Designing a minibinder against a Nocardioides cystatin

A lysine stands out from the mostly hydrophobic site on this target, the proteinase inhibitor I25 cystatin from Nocardioides. The binder is a helical protein of 70 residues. All structures and binding effects described here come from computation, and none has been measured.

Target sequence: MRFRRELSYEAAPADVFAMLADPAFREKVAAAQDVVSVDVTITPQGEGFTMVSDQVQRTAGLPAIAKKIAGDTTQAIIREEWSDATAGTIEITAPGKPTKMVGTIRLSAAGAGTSYVQELEVGVKVPLIAGKLEKIMADNIDEGLSVEHTTGIAWLRGER

Starting binder: SSEEEEEMSDEEILRKAKEAIRYIYNMFGDNLTEEEKKEIEEEILEIAEEYGASEKIKEEIKKFWNEVFQ

This is the structural model for those sequences.
Amino acid sequence: MRFRRELSYEAAPADVFAMLADPAFREKVAAAQDVVSVDVTITPQGEGFTMVSDQVQRTAGLPAIAKKIAGDTTQAIIREEWSDATAGTIEITAPGKPTKMVGTIRLSAAGAGTSYVQELEVGVKVPLIAGKLEKIMADNIDEGLSVEHTTGIAWLRGER
Amino acid sequence: SSEEEEEMSDEEILRKAKEAIRYIYNMFGDNLTEEEKKEIEEEILEIAEEYGASEKIKEEIKKFWNEVFQ
Repeated sequence: MRFRRELSYEAAPADVFAMLADPAFREKVAAAQDVVSVDVTITPQGEGFTMVSDQVQRTAGLPAIAKKIAGDTTQAIIREEWSDATAGTIEITAPGKPTKMVGTIRLSAAGAGTSYVQELEVGVKVPLIAGKLEKIMADNIDEGLSVEHTTGIAWLRGER
Repeated sequence: SSEEEEEMSDEEILRKAKEAIRYIYNMFGDNLTEEEKKEIEEEILEIAEEYGASEKIKEEIKKFWNEVFQ
């Protein structure tokens, strides 16, 4: 299943990139998303960075099949690899679960501000029910990005 | 895209439903409550119907479920 979300920031692309490369921002987003726990590692690499967010997330409101597969909580590992300040790859996995999400993040100038675009291929390896589960996962990503957006607006205004 | 699901035949739906039933049994067989079994079977039938399964195919899915989880 394909997923696409655009977020708009009033700050310049360099300021948005610096925010995304700051482990304090990533931790603030995870807290605002109400994750159970998070461990963020950011490693500078050339003009970019690698980010790994190892999270324990709550599971709720899932269909019976998904609830049984996921349990009450699930581990999610988010990996972003930014080659430079304009683009990165993203991979989201849940160890031991039949799910994978892979895609891109792009930053571009939009007037004086920034367009942030995330695109994902959402995959579930469960026969027949994959489409329903992929939709639920995409909806959860969309909500998480809305929370990230609100957190990012506050961060860029100085709320640290 | 929105049109990729419209080509699934009854025979493909049945094959995928059987795969799903076997997958669930292999993962959870003895660790499902009767309530969980009922809810999961109902979800499989609902998803099959969303793909356009006929009543005949839904009855074949129920039959296979009972053969696996009896």

That lysine, Lys68, shares a target helix with Ala64, Ile65 and Ile69, just after Pro63. A second target patch runs from the loop residues Val126, Pro127 and Leu128 to helical Ile129 and Lys132. The binder meets both patches with its first two helices and the loop between them. Each mutant is made from the incumbent, the best design so far, and compared with it. Replacements always refer to the binder.

Mutant 1. K16M+A17F+E36D underperforms the starting design in silico. Binder Lys16 and Ala17, in helix 1, only graze target Leu128, while Glu36 in helix 2 forms a salt bridge with target Lys68. The shorter aspartate may struggle to reach that lysine, but the mutant has no reliable docked structure to check.

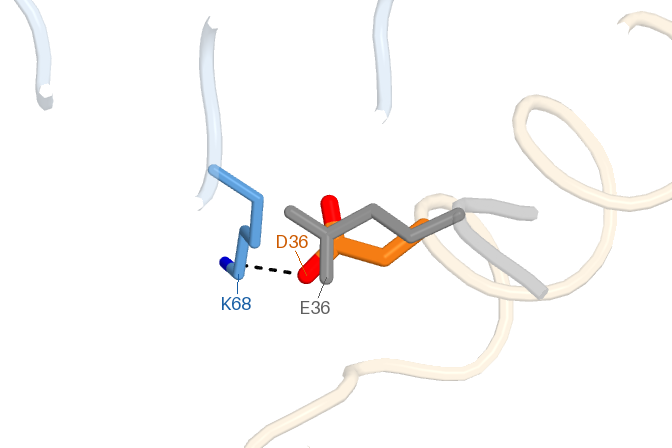
E36D beside target Lys68, with the old side chain gray, the new one orange and the target blue, as in all the close-ups. Dashes in these pictures mark polar contacts in a single prediction; the description keeps to bonds found in a majority of the models.

Mutant 2. With A20P+E43V+I47V, computed binding goes down sharply, and no dependable complex emerges. Proline could distort helix 1 where binder Ala20 meets target Pro127 and Leu128. Valine cannot reproduce Glu43's hydrogen bonds to the backbone of target Ala64 and Ile65, and it offers target Leu128, Ile129 and Lys132 less surface than Ile47 does.

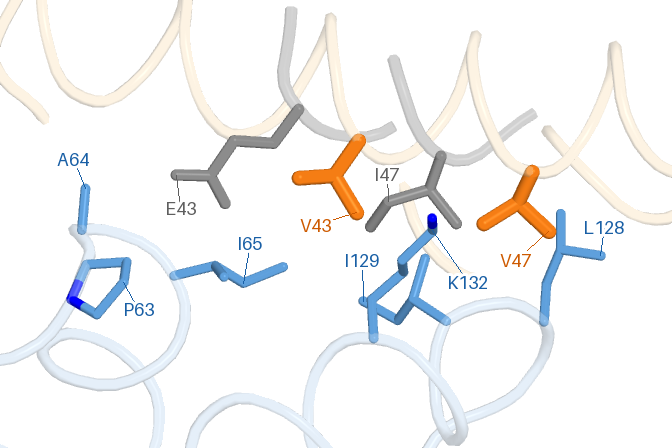
I47V and E43V with target Pro63, Ala64, Ile65, Leu128, Ile129 and Lys132.

Mutant 3. A20M+E36Q+I40F+E43W is far inferior by the score. Glutamine removes the charge paired with target Lys68, and large rings replace binder Ile40 and Glu43 against target Ala64 and Ile65. Crowding and lost polar bonds are plausible causes, though the binding geometry is too uncertain to tell.

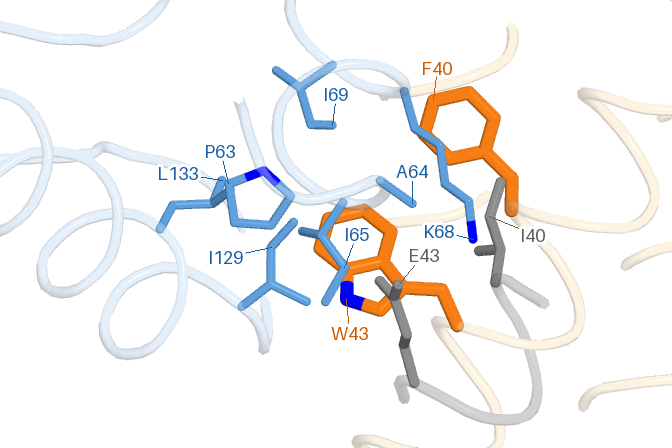
E43W and I40F with target Pro63, Ala64, Ile65 and Lys68.

Mutant 4. K16R+I24Y+F28Y+N31S outperforms the starting design by a wide margin in silico and becomes the incumbent. Binder Ile24 contacts only target Ile65, whereas Tyr24 also reaches Ile69 and Ile129 and hydrogen-bonds to Ile65's backbone. Tyrosine seems well suited here, with a ring to span both patches and a hydroxyl to anchor it.

Binder Arg16 rests on target Pro127 and Leu128, which lysine only brushed. Tyr28 keeps phenylalanine's contacts with target Lys68 and Ile69, and Ser31, in the loop, adds a hydrogen bond to Lys68 alongside the existing backbone one. Binder Tyr23 gains target Ile69, while its contact with Pro127 fades, as do Ala20's with Pro127 and Ile44's with Leu128. The four replacements share the credit.

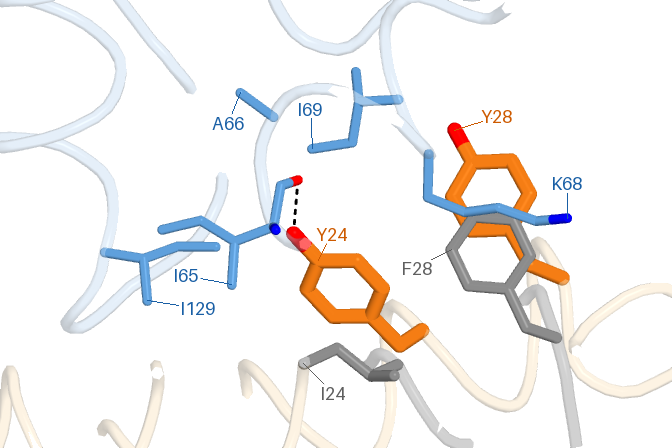
I24Y and F28Y with target Ile65, Lys68, Ile69 and Ile129.

Mutant 5. W65F lowers computed binding. Binder position 65 lies in helix 3 and makes no lasting target contact with either ring, so the interface does not explain the loss. Tryptophan may help support the binder's own fold.

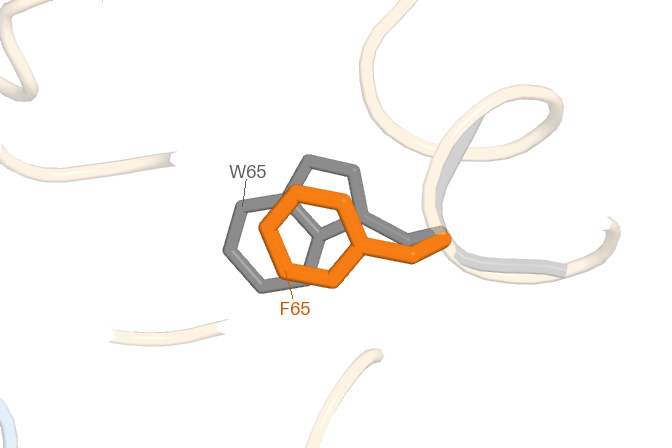
W65F, with no target residue near enough to draw.

Mutant 6. E19D+E36Y+I44L underperforms badly in silico. Binder Asp19 still touches target Pro127, and Leu44 remains as marginal as isoleucine. Tyr36, however, lies against target Lys67 and gives up the salt bridge to Lys68, while binder Arg16 slips off Pro127. The missing charge pair is a likely contributor.

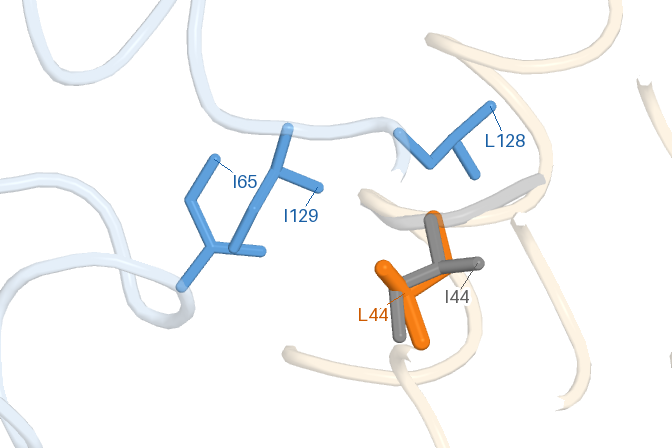
I44L with target Ile65, Leu128 and Ile129.

Mutant 7. A20L+Y28F+L32M leaves computed binding about level, and the incumbent stays. Binder Leu20 fits against target Pro127, Leu128 and Ile129, while Phe28 and Met32 keep their predecessors' contacts. Binder Tyr24 gains target Lys68 but loses Ile129, Arg16 loses Pro127, and Ser31 loses its extra hydrogen bond. Gains and losses may simply cancel.

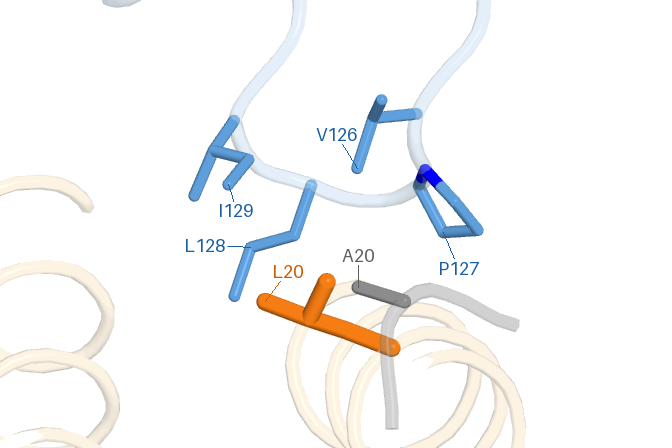
A20L with target Val126, Pro127, Leu128 and Ile129.

Mutant 8. Y23W alone is markedly inferior by the score. In helix 1, binder Tyr23 nestles among target Ile69, Pro98 and Val126, and tryptophan trades Pro98 for Pro127. Binder Ala20 gains target Pro127, but Arg16 loses it and Tyr24 loses Ile69. The larger ring appears to unsettle its neighbors.

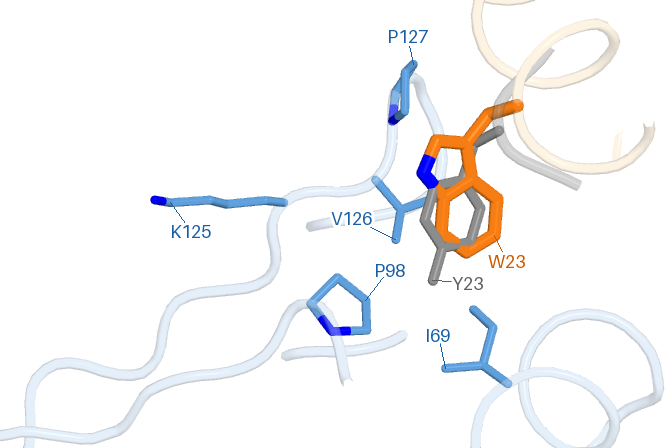
Y23W with target Ile69, Pro98, Val126 and Pro127.

Mutant 9. With E19G, computed binding goes up, and this mutant takes over as incumbent. Binder Glu19 in helix 1 lies against target Pro127, which glycine scarcely reaches. Less contact does better here, perhaps because an acid pays a price for shedding water beside a nonpolar ring.

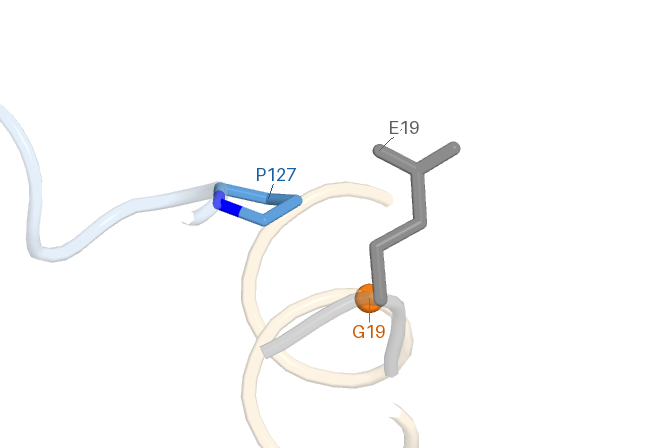
E19G beside target Pro127.

Mutant 10. E7P is roughly even with the incumbent by the score and is not kept. Neither residue engages the target from this loop ahead of helix 1, consistent with the unchanged result.

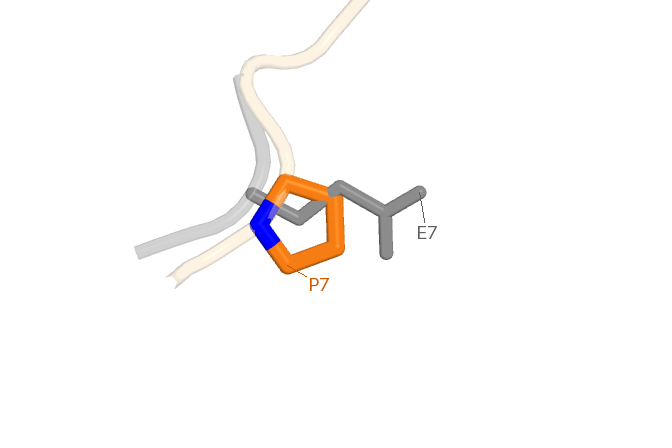
E7P, with no target residue within drawing range.

Mutant 11. D30K+L32M+K63D outperforms the incumbent in silico and succeeds it. Binder Met32 lies along target Lys68 as leucine did, and Tyr24 now touches that lysine too. Binder positions 30, in the loop, and 63, in helix 3, have no steady target contact before or after. The contacts explain little, and methionine also appears in the neutral mutant 7, so the source of the gain is unresolved.

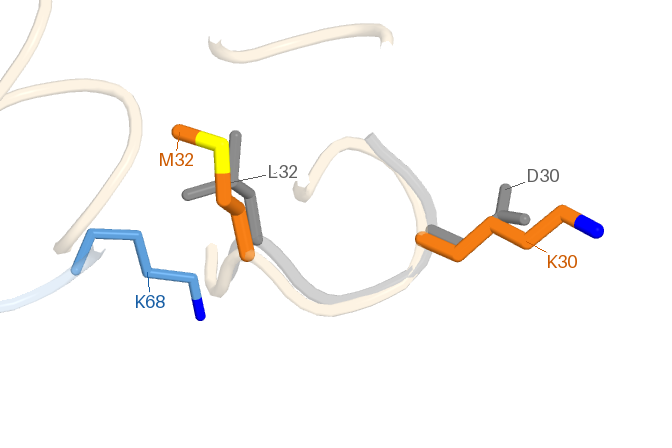
L32M and D30K near target Lys68.

Mutant 12. R16I sends computed binding steeply down. Binder Arg16 covers target Pro127 and Leu128, but isoleucine holds only Leu128. Reach seems to count for more than hydrophobicity, although arginine's charge may also matter.

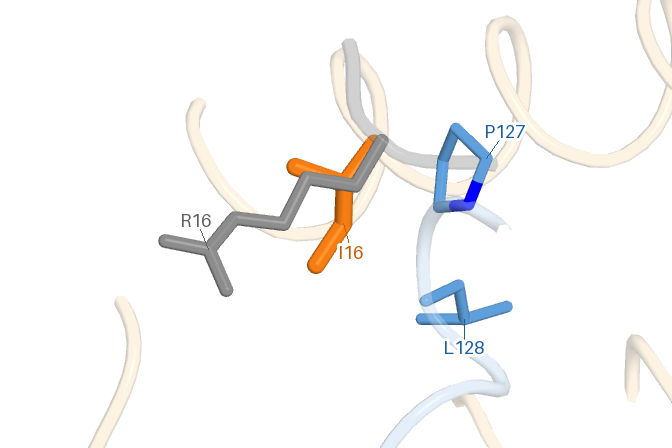
R16I with target Pro127 and Leu128.

Mutant 13. G19E+Y23F+S31N is inferior by the score. Binder Phe23 retains target Ile69, Pro98 and Val126, and Asn31 keeps the backbone hydrogen bond to target Lys68. Glu19 returns to target Pro127, undoing the gain of mutant 9. That could account for the drop, though the other replacements are not cleared.

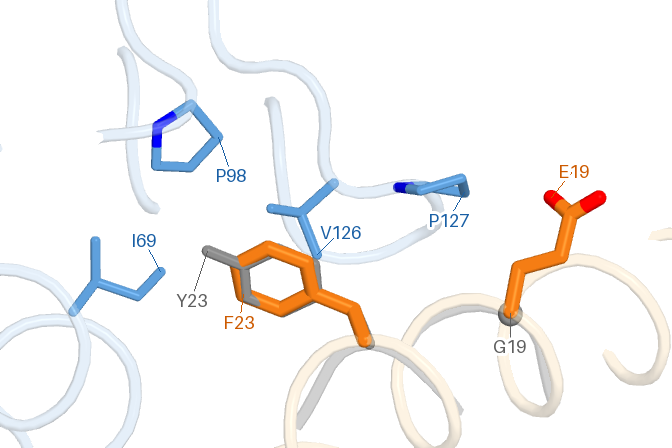
Y23F and G19E with target Ile69, Pro98, Val126 and Pro127.

Mutant 14. A20E+E36D+E39D+Y51F underperforms severely in silico, with no trustworthy placement on the target. Binder Glu20 would bring charge toward nonpolar target Val126, Pro127 and Leu128, and Asp36 shortens the partner of target Lys68. In helix 2, the other replacements shorten Glu39, at the fringe of target Ala64, and remove the hydroxyl from Tyr51, beside target Leu128. Their effects cannot be separated.

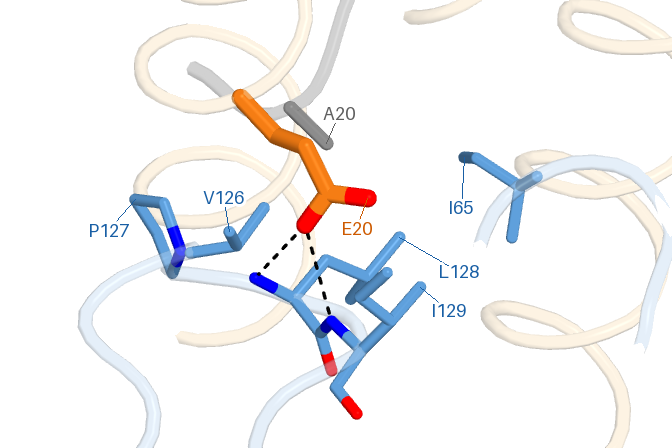
A20E with target Ile65, Val126, Pro127, Leu128 and Ile129.

Mutant 15. A20S makes little difference to computed binding, so alanine stays. Both small side chains merely skim target Val126 and Pro127, with serine brushing Ile129 instead of Leu128. This binder position apparently tolerates a small polar group.

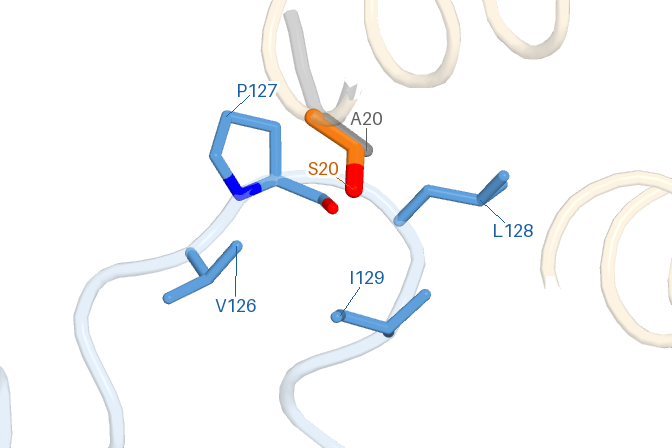
A20S with target Val126, Pro127, Leu128 and Ile129.

Mutant 16. For E43V+I44V+I47L+Y51H, computed binding goes far down and the complex is poorly defined. Binder Glu43's hydrogen bonds to the target backbone are again sacrificed, and the helix 2 face that meets target Leu128 is reshaped at positions 44, 47 and 51. Either could be costly.

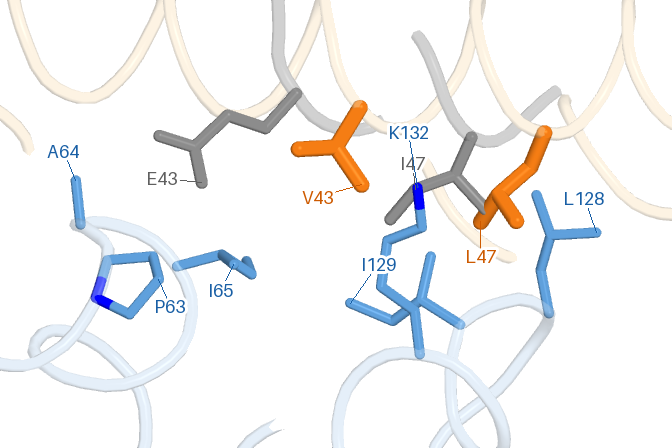
I47L and E43V with target Pro63, Ala64, Ile65, Leu128, Ile129 and Lys132.

Mutant 17. Y23S+I40T+E43D is much inferior by the score, again without a credible docked structure. Serine removes the binder ring facing target Ile69, Pro98 and Val126, and threonine reduces the nonpolar cover over target Ala64, Ile65 and Lys68. Binder Asp43 keeps its charge but may fall short of the target backbone.

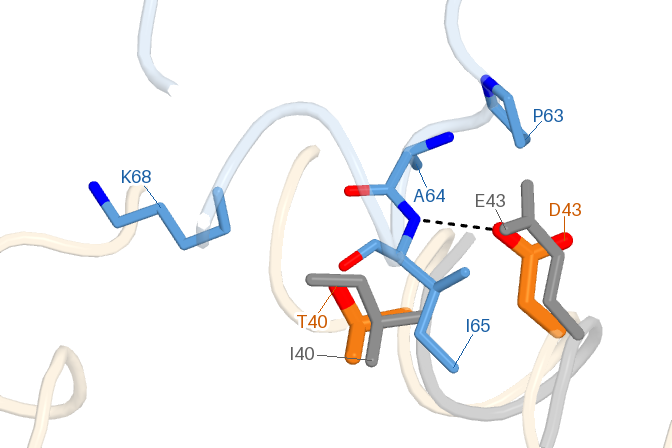
E43D and I40T with target Pro63, Ala64, Ile65 and Lys68.

The best design is mutant 11, which carries K16R+E19G+I24Y+F28Y+D30K+N31S+L32M+K63D. It far outperforms the starting design in silico, and its interface is predicted with confidence.

Final binder: SSEEEEEMSDEEILRRAKGAIRYYYNMYGKSMTEEEKKEIEEEILEIAEEYGASEKIKEEIKDFWNEVFQ

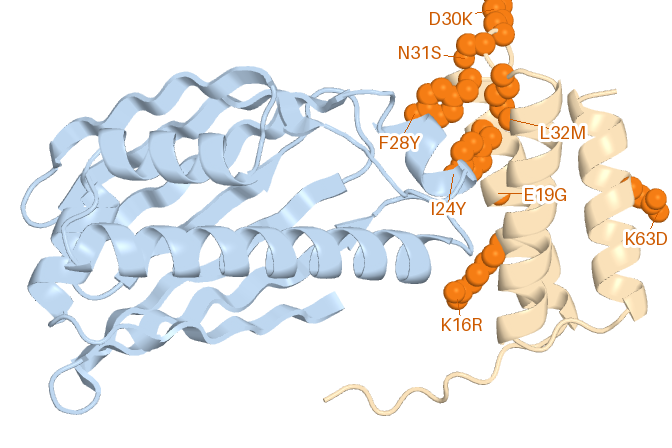
The final complex, with the target pale blue, the binder pale orange and side chains that differ from the start as orange spheres.

Against this target, the predictions favor aromatic rings on binder helix 1: Tyr23 among target Ile69, Pro98 and Val126, Tyr24 spanning both patches and bonded to Ile65's backbone, and Tyr28 over Lys68 and Ile69. Beside target Pro127, they favor a long arginine at binder position 16 and glycine at 19, with alanine or serine sufficient at 20. Target Lys68 is best surrounded by nonpolar contact from Met32, a backbone hydrogen bond from Ser31 and a salt bridge from Glu36.

On binder helix 2, the predictions favor keeping Glu43 bonded to the backbone of target Ala64 and Ile65, with hydrophobic Ile40 beside it and Ile47 and Tyr51 against target Leu128. Every mutant altering Glu36 or any of these four fares worse, though always with other replacements present. The clearest choices to avoid, each tested alone, are isoleucine at binder position 16, glutamate at 19, tryptophan at 23 and, away from the interface, phenylalanine in place of Trp65.